Engineer: The target is ribosomal RNA small subunit methyltransferase G from Treponema, with this sequence: MNEKLNEGLKKLGLEFSQNQISRIETYISCVLEFNKTYNLMKADSTDELTVNHILDSLAAAPSIASFIQKIQEKKNIASLQIADIGSGGGCPGIPLAVAFPEQNFMLVERMEKRCGFLESAVCKMNLSNVKVNCIQADLIKPESFDIEVFRAFHPFDSKNTKLLLRMLKKGGILAAYKARTEKISAEMESIKFLVPSYKKIKLEVPFLEDHERNLVVVEK

The starting design is a 67-residue minibinder: IDFDEDFERMPPEARRAFTRALMAAQSGRPGETNSERLDRFERALERLAREGYGEDFARPLERLRAR

Computed backbone of the complex, before any changes:
């Protein structure tokens, strides 16, 4: 029984079924095994992976739920297309896909070894709402996604911002996991000509409350 | 419907209860329309309002009822 996962979910206001818990535990096993021979992500233990990656990813789930509701209502659709851009080891995409099984997730990753890991993990988790697209992001068709999330992609600059906006459908939402407010402010000022306004939502990551984490939200 | 301002005014415990209700309403019901999903969300918030979140959920409920 993963106590930090259970307690962290309660602190975030998330109620997972036994199936959802089992999927997260399977994902954790996959990451820890793969990490033995390849530096997929920084985590040396189940607890570190649970807190620093799973709960960090899920800290935005309340915001993502709100974005889903807005787009569902505005477009009168039930299932959205949500992308994790530069997914790496699958965070935040995989934890969010477990949380939102009725939405379609695409993990966009260009590195073949990471893509192999992602496909294997998704298969072992029996996670039917996730597809892995092993491709450079600039080759993705314009207006493909309702929501784009990313964590360790690249800083906001003119080139990356144009790419992210190009892949986003009209009325779509871009949500970036970031840390310190002063760095966010500098980055967003540098691209103000592309993104004249944005929202910053503070993320409360269970067991990391002393670390500043934010979600930067851009509406197209 | 945009609940962002209402959510930010809620104390942490109310935010968590609101989130649970919203995500439960979004969980898999095949063939359900968006109107039916919002009806379930509204009923969940009404139950929570009676359990002590009445003030916290008054504005979200007003928005839902006005649709």
């Amino acid at each position: 029984m993963n106590e930090k996962l259970n307690e962290g979910l309660k602190k975030l206001g998330l109620e997972f079924s036994q199936n959802q818990i089992s999927r997260i535990e399977t994902y954790i096993s996959c990451v820890l095994e793969f990490n033995k021979t390849y530096n997929l992500m920084k985590a040396d233990s189940t607890d570190e992976l649970t807190v620093n990656h799973i709960l960090d990813s899920l800290a935005a789930a309340p915001s993502i739920a709100s974005f889903i509701q807005k787009i569902q209502e505005k477009k009168n659709i039930a299932s959205l297309q949500i992308a994790d851009i530069g997914s790496g080891g699958g965070c935040p995409g995989i934890p969010l896909a477990v949380a939102f099984p009725e939405q379609n997730f695409m993990l966009v990753e260009r590195m073949e070894k990471r893509c192999g890991f992602l496909e294997s993990a998704v298969c072992k988790m029996n996670l039917s709402n996730v597809k892995v697209n092993c491709i450079q992001a600039d080759l993705i068709k314009p207006e493909s996604f309702d929501i784009e999330v990313f964590r360790a992609f690249h800083p906001f600059d003119s080139k990356n911002t144009k790419l992210l906006l190009r892949m986003l459908k009209k009325g779509g939402i871009l949500a970036a996991y970031k840390a310190r407010t002063e760095k966010i402010s500098a980055e967003m000022e540098s691209i103000k000509f592309l993104v004249p306004s944005y929202k910053k939502i503070k993320l409360e990551v269970p067991f990391l409350e002393d670390h500043e984490r934010n979600l930067v939200v851009v509406e197209k | 419907i945009d609940f962002d301002e209402d959510f930010e005014r809620m104390p942490p415990e109310a935010r968590r209860a609101f989130t649970r209700a919203l995500m439960a309403a979004q969980s898999g019901r095949p063939g359900e329309t968006n109107s039916e999903r919002l009806d379930r969300f509204e009923r969940a918030l009404e139950r929570l309002a009676r359990e002590g979140y009445g003030e916290d959920f008054a504005r979200p409920l007003e928005r839902l009822r006005a649709r």

Where does it sit?

Analyst: Mainly along the target's helical stretch from Pro62 to Glu73, flanked by nonpolar Leu14 and Phe100, the loop at Asn76 and Ile77, and a strand carrying Lys199. All structures and binding outcomes here are computed predictions, not measurements.

Engineer: Is there any binding penalty from N34D/R37K in the first round?

Analyst: Yes, a large predicted penalty. In the binder's third helix, Asn34 hydrogen-bonds to target Asn76 and the backbone of Gln72 and Ile77, while binder Arg37 bonds to Gln72. The variant has no reliable pose. Aspartate cannot donate hydrogen bonds as asparagine does, and lysine is shorter than arginine, so either replacement could be responsible.

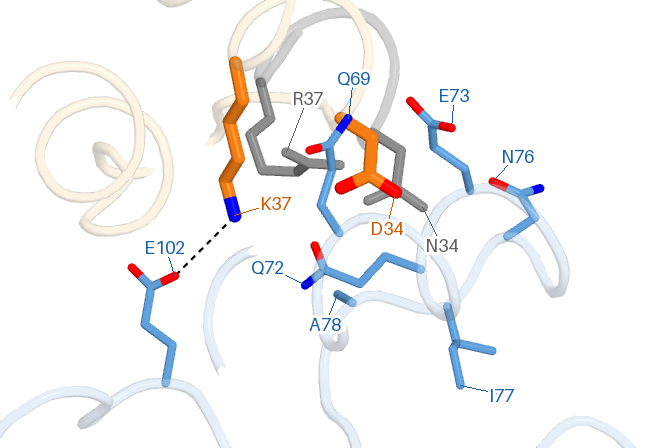
N34D/R37K near target Gln72, Asn76 and Ile77, with old side chains gray, new ones orange and target residues blue. In every panel, a dashed line is a polar contact in that particular model; the description keeps to bonds found in a majority of the models.

Engineer: What happens to binding with T19S?

Analyst: Predicted binding decreases. Thr19, in the binder's second helix, rests against target Pro62. The variant's placement is uncertain, but serine lacks a methyl group that may support this contact.

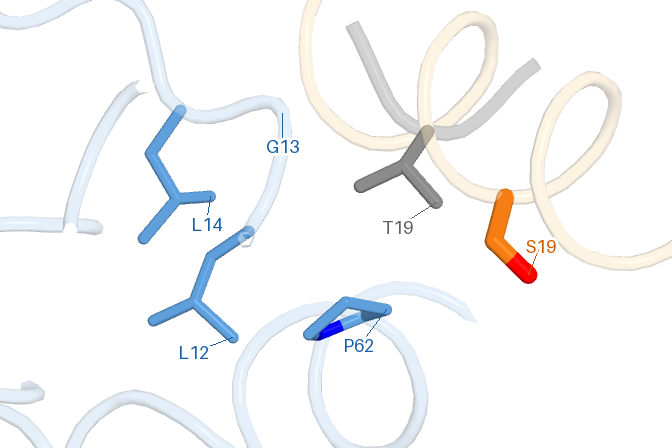
T19S near target Gly13 and Pro62.

Engineer: Does Q26F/G28R make the association less stable?

Analyst: Yes, it is modelled as less stable. Binder Gln26, in the second helix, touches target Ala65 and Ile68 and hydrogen-bonds to the Ala65 backbone. Gly28, in a binder loop, grazes target Glu102. No dependable pose emerges. Phenylalanine cannot keep that hydrogen bond, though this round cannot separate the replacements.

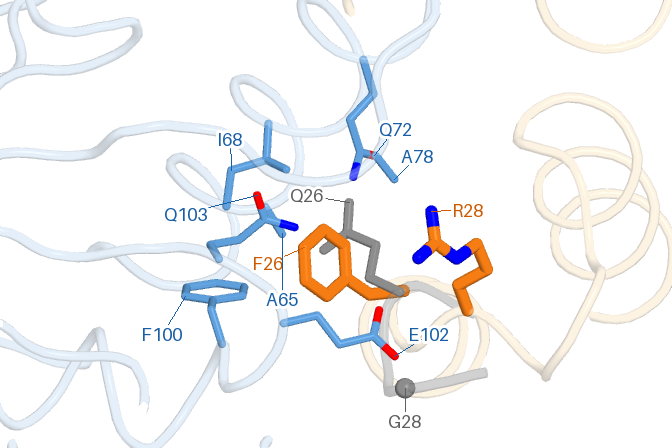
Q26F/G28R near target Ala65, Ile68 and Glu102.

Engineer: Any penalty from I1N/Q26K?

Analyst: Yes, a large one is predicted. Binder Ile1 leans on target Glu73, with backbone hydrogen bonds to Gln69 and Glu73. The new contacts are unresolved. Asparagine offers less nonpolar surface, and lysine may bring an unwelcome charge beside target Ala65 and Ile68.

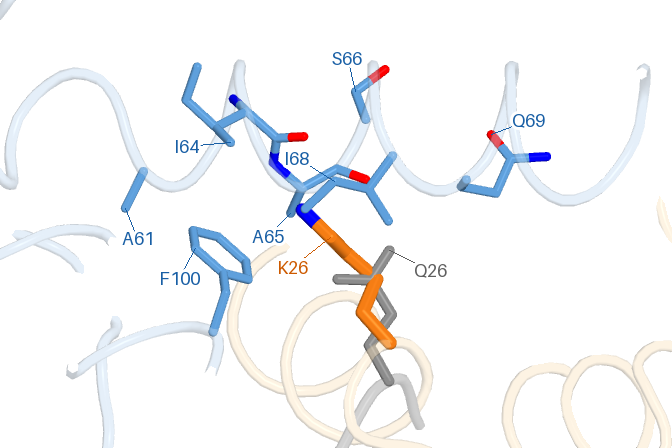
Q26K laid onto the earlier design's pose, near target Ala65, Ile68 and Phe100.

Engineer: Suppose I1N/R37Y goes in. What happens?

Analyst: Predicted binding falls sharply, with no clear placement. Besides changing the binder's contact with target Glu73, this swaps the flexible arginine that bonds to target Gln72 for a rigid ring, which may not reach the same way.

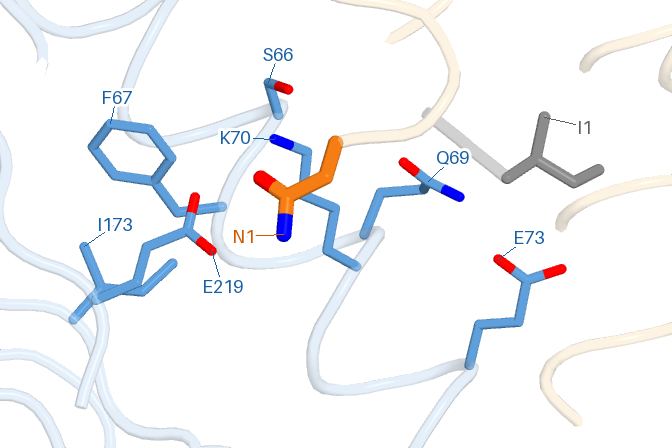
I1N laid onto the earlier design's pose, near target Gln69 and Glu73.

Engineer: Does T19D destabilize the association?

Analyst: Yes, greatly in the prediction, and the pose is uncertain. Aspartate would put a charge where threonine meets target Pro62. Together with serine's result, this suggests the spot favors some nonpolar surface.

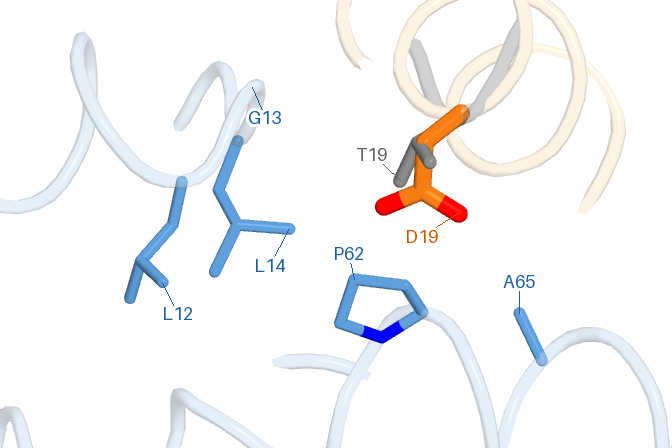
T19D laid onto the earlier design's pose, near target Gly13 and Pro62.

Engineer: Does I1T/F3Q carry a penalty?

Analyst: Yes, predicted binding is weaker. Binder Ile1 covers target Glu73, and Phe3, in the binder's first helix, lies against target Gln69. Both replacements are more polar and may pack less well, but there is no trustworthy pose to confirm it.

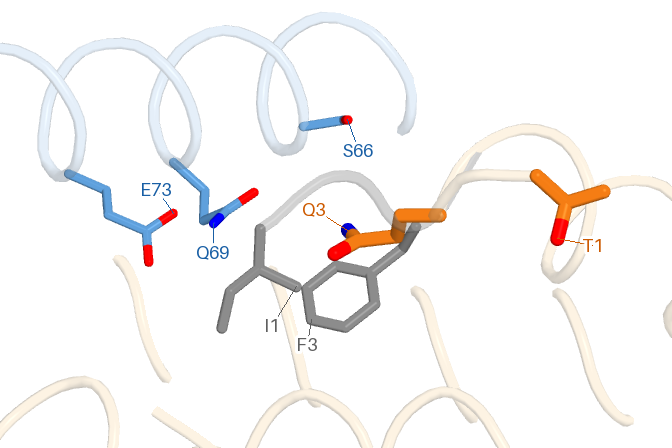
I1T/F3Q laid onto the earlier design's pose, near target Gln69 and Glu73.

Engineer: How does binding respond to Q26F/R37F?

Analyst: It is predicted to drop steeply. Neither ring can supply the original side-chain hydrogen bonds to target Ala65 and Gln72. That is a plausible cause, although the new contacts cannot be established.

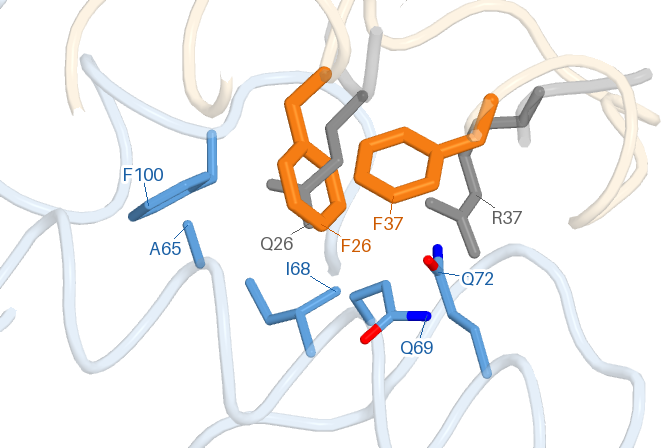
Q26F/R37F near target Ala65, Ile68 and Gln72.

Engineer: Is the association less stable with Q26Y/L38H?

Analyst: Yes, far less as modelled, with no settled pose. Tyrosine may be too bulky for glutamine's place beside target Ala65 and Ile68. In the binder's third helix, polar histidine may also be a poor substitute for Leu38 against target Glu73.

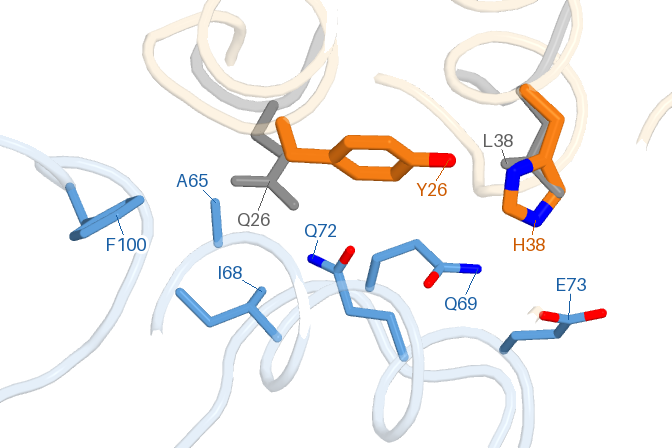
Q26Y/L38H near target Ala65, Ile68 and Glu73.

Engineer: Any binding penalty from Q26L/F57M?

Analyst: None; it's a large predicted bonus, and this variant succeeds the start as the working design. Binder Leu26 gives up glutamine's hydrogen bond but keeps target Ala65 and Ile68 and adds Gln69 and Phe100. Binder Asp4 loses its bond to target Ser66. Position 57, in the binder's fourth helix, has no steady target contact before or after. Leucine's nonpolar fit is thus the likelier explanation, though it is not isolated.

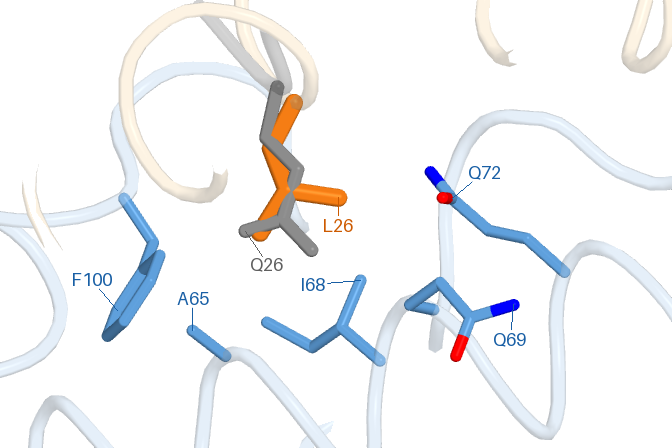
Q26L near target Ala65, Ile68, Gln69 and Phe100.

Engineer: What happens if D2Q/L22W is added?

Analyst: Predicted binding decreases greatly, and the binder cannot be placed reliably. Glutamine removes the charge behind binder Asp2's salt bridge to target Lys70. Tryptophan may also crowd target Ala65 and Gln69, where Leu22 of the binder's second helix sits.

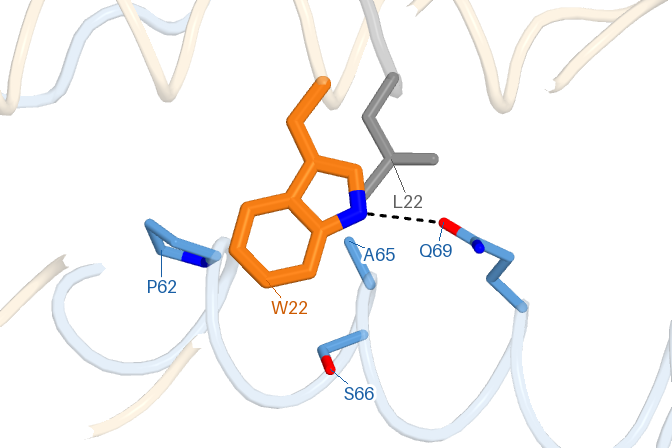
L22W near target Ala65, Ser66 and Gln69.

Engineer: Does G28R alone make the association less stable?

Analyst: No, predicted stability is about the same, so it is not kept. In the working design, Gly28 makes a backbone hydrogen bond to target Glu102. Arginine instead touches target Ala78, and binder Asp4 regains target Ser66, perhaps an even trade.

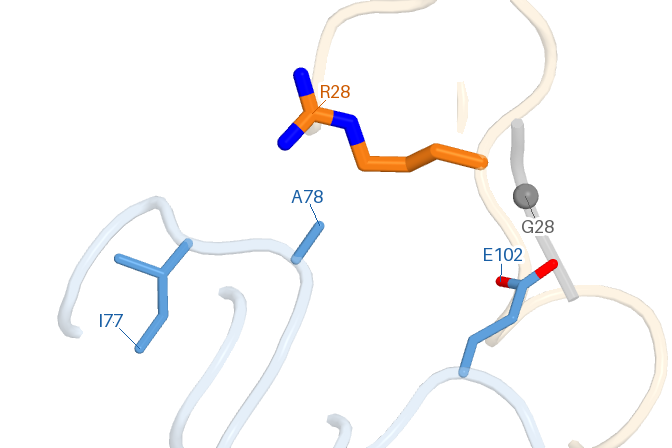
G28R near target Ala78 and Glu102.

Engineer: Is there a penalty for F7M?

Analyst: None; predicted binding improves, and Met7 joins the working design. Phe7, in the binder's first helix, only brushes target Pro62, whereas methionine settles against it, perhaps through its flexibility. Binder Asp2 also gains a salt bridge to target Lys199, Phe3 a contact with target Gln69, and Asp4 a hydrogen bond to target Ser66.

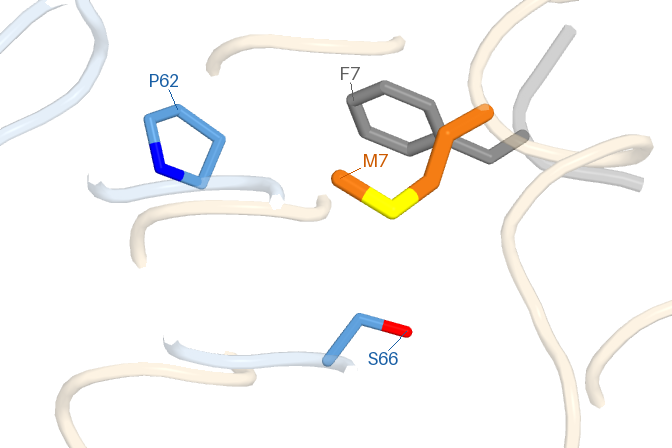
F7M near target Pro62 and Ser66.

Engineer: What does N34F do to binding?

Analyst: Predicted binding decreases. Phenylalanine rests on target Gln72 but forfeits asparagine's hydrogen bonds to target Gln72, Asn76 and Ile77. This edge of the site appears to reward polar pairing over bulk.

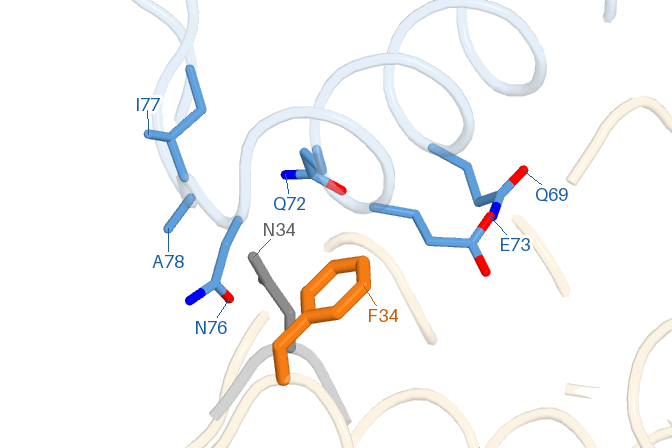
N34F near target Gln72, Asn76 and Ile77.

Engineer: Does D4A/L22Y loosen the association?

Analyst: Yes, it is predicted to be far less stable. Binder Ala4 loses aspartate's links to target Ser66 and Lys199 and makes no steady contact. Binder Tyr22 touches target Ala65, Ser66 and Gln69 just as leucine does, yet binder Ile1 and Phe3 lose contacts with Gln69, and binder Leu26 leaves target Ile68. The larger ring may shift the interface, but either replacement could contribute.

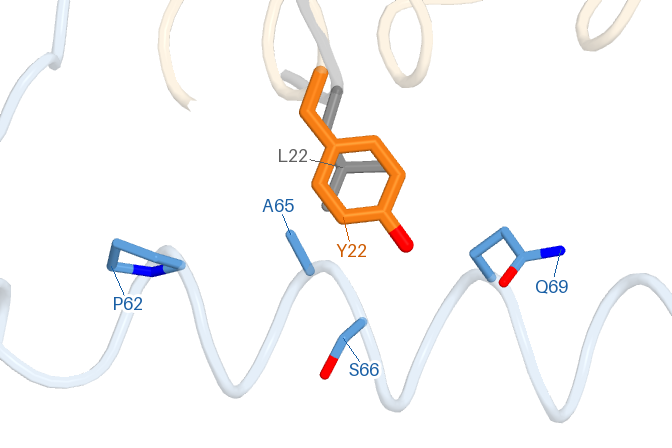
L22Y near target Ala65, Ser66 and Gln69.

Engineer: Any binding cost from D4V/S27R?

Analyst: None; it's a predicted gain, and both are carried forward. Binder Val4 trades those same polar links for packing against target Phe67 and Ile201, while binder Phe3 gains a backbone hydrogen bond to target Ser66. In the binder's loop, Ser27 only skims target Glu102, and Arg27 skims target Gln20 and Glu102. The contacts point toward valine's hydrophobic fit without proving it.

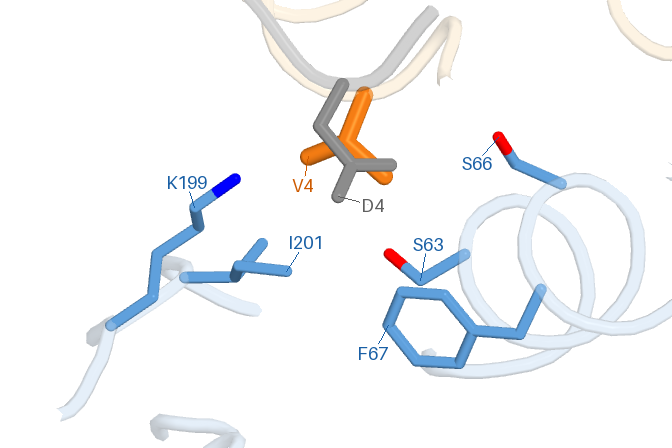
D4V near target Phe67, Lys199 and Ile201.

Engineer: What happens to binding with R16Q?

Analyst: Predicted binding stays about level, so the working design keeps Arg16 in its second helix. Both side chains lie against target Lys11 and Gly13. Glutamine adds a hydrogen bond to the Lys11 backbone, and binder Arg20 gains a backbone-to-backbone bond with Gly13. The contacts don't explain why these bring no benefit.

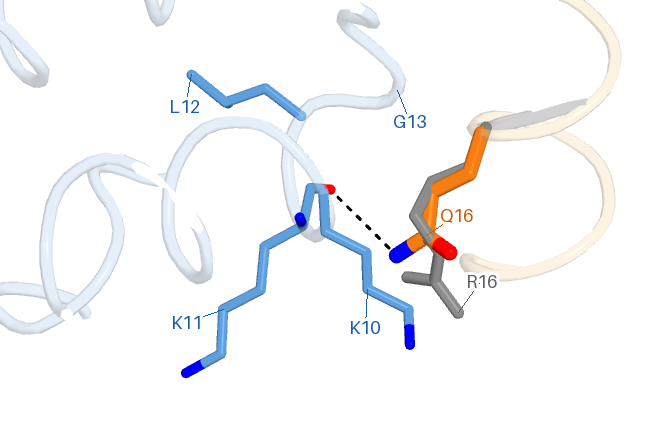
R16Q near target Lys11 and Gly13.

Engineer: Which design ranks best overall?

Analyst: The one with D4V/F7M/Q26L/S27R/F57M, which has a confidently modelled interface and is predicted to bind far better than the start: IDFVEDMERMPPEARRAFTRALMAALRGRPGETNSERLDRFERALERLAREGYGEDMARPLERLRAR

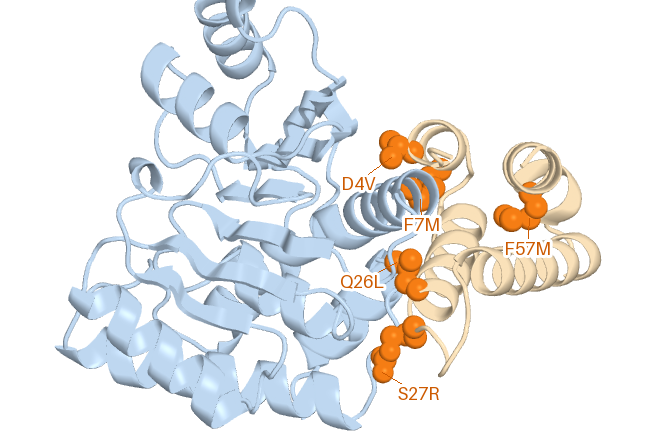
The final complex, with the target pale blue, the binder pale orange and side chains that differ from the start as orange spheres.

Engineer: So what does this target want from a binder?

Analyst: The predictions favor a core of moderately sized nonpolar side chains. Binder Leu22 and Leu26 cover target Ala65 and Gln69, binder Met23 meets target Leu14, Ala99 and Phe100, and binder Val4 reaches target Phe67 and Ile201. Target Pro62 suits the binder's flexible Met7 and methyl-bearing Thr19.

Around that core, they favor polar partners: binder Asn34 and Arg37 for hydrogen bonds around target Gln72, binder Asp2 for salt bridges to target Lys70 and Lys199, and binder Arg20 opposite target Glu15. Binder positions 16 and 28 tolerate the replacements tried.

They disfavor serine or aspartate at binder position 19 and phenylalanine at 34. Aromatic rings at 22, 26 or 37, lysine at 26 and polar side chains at 1 also look unfavorable, though that evidence comes only from paired replacements.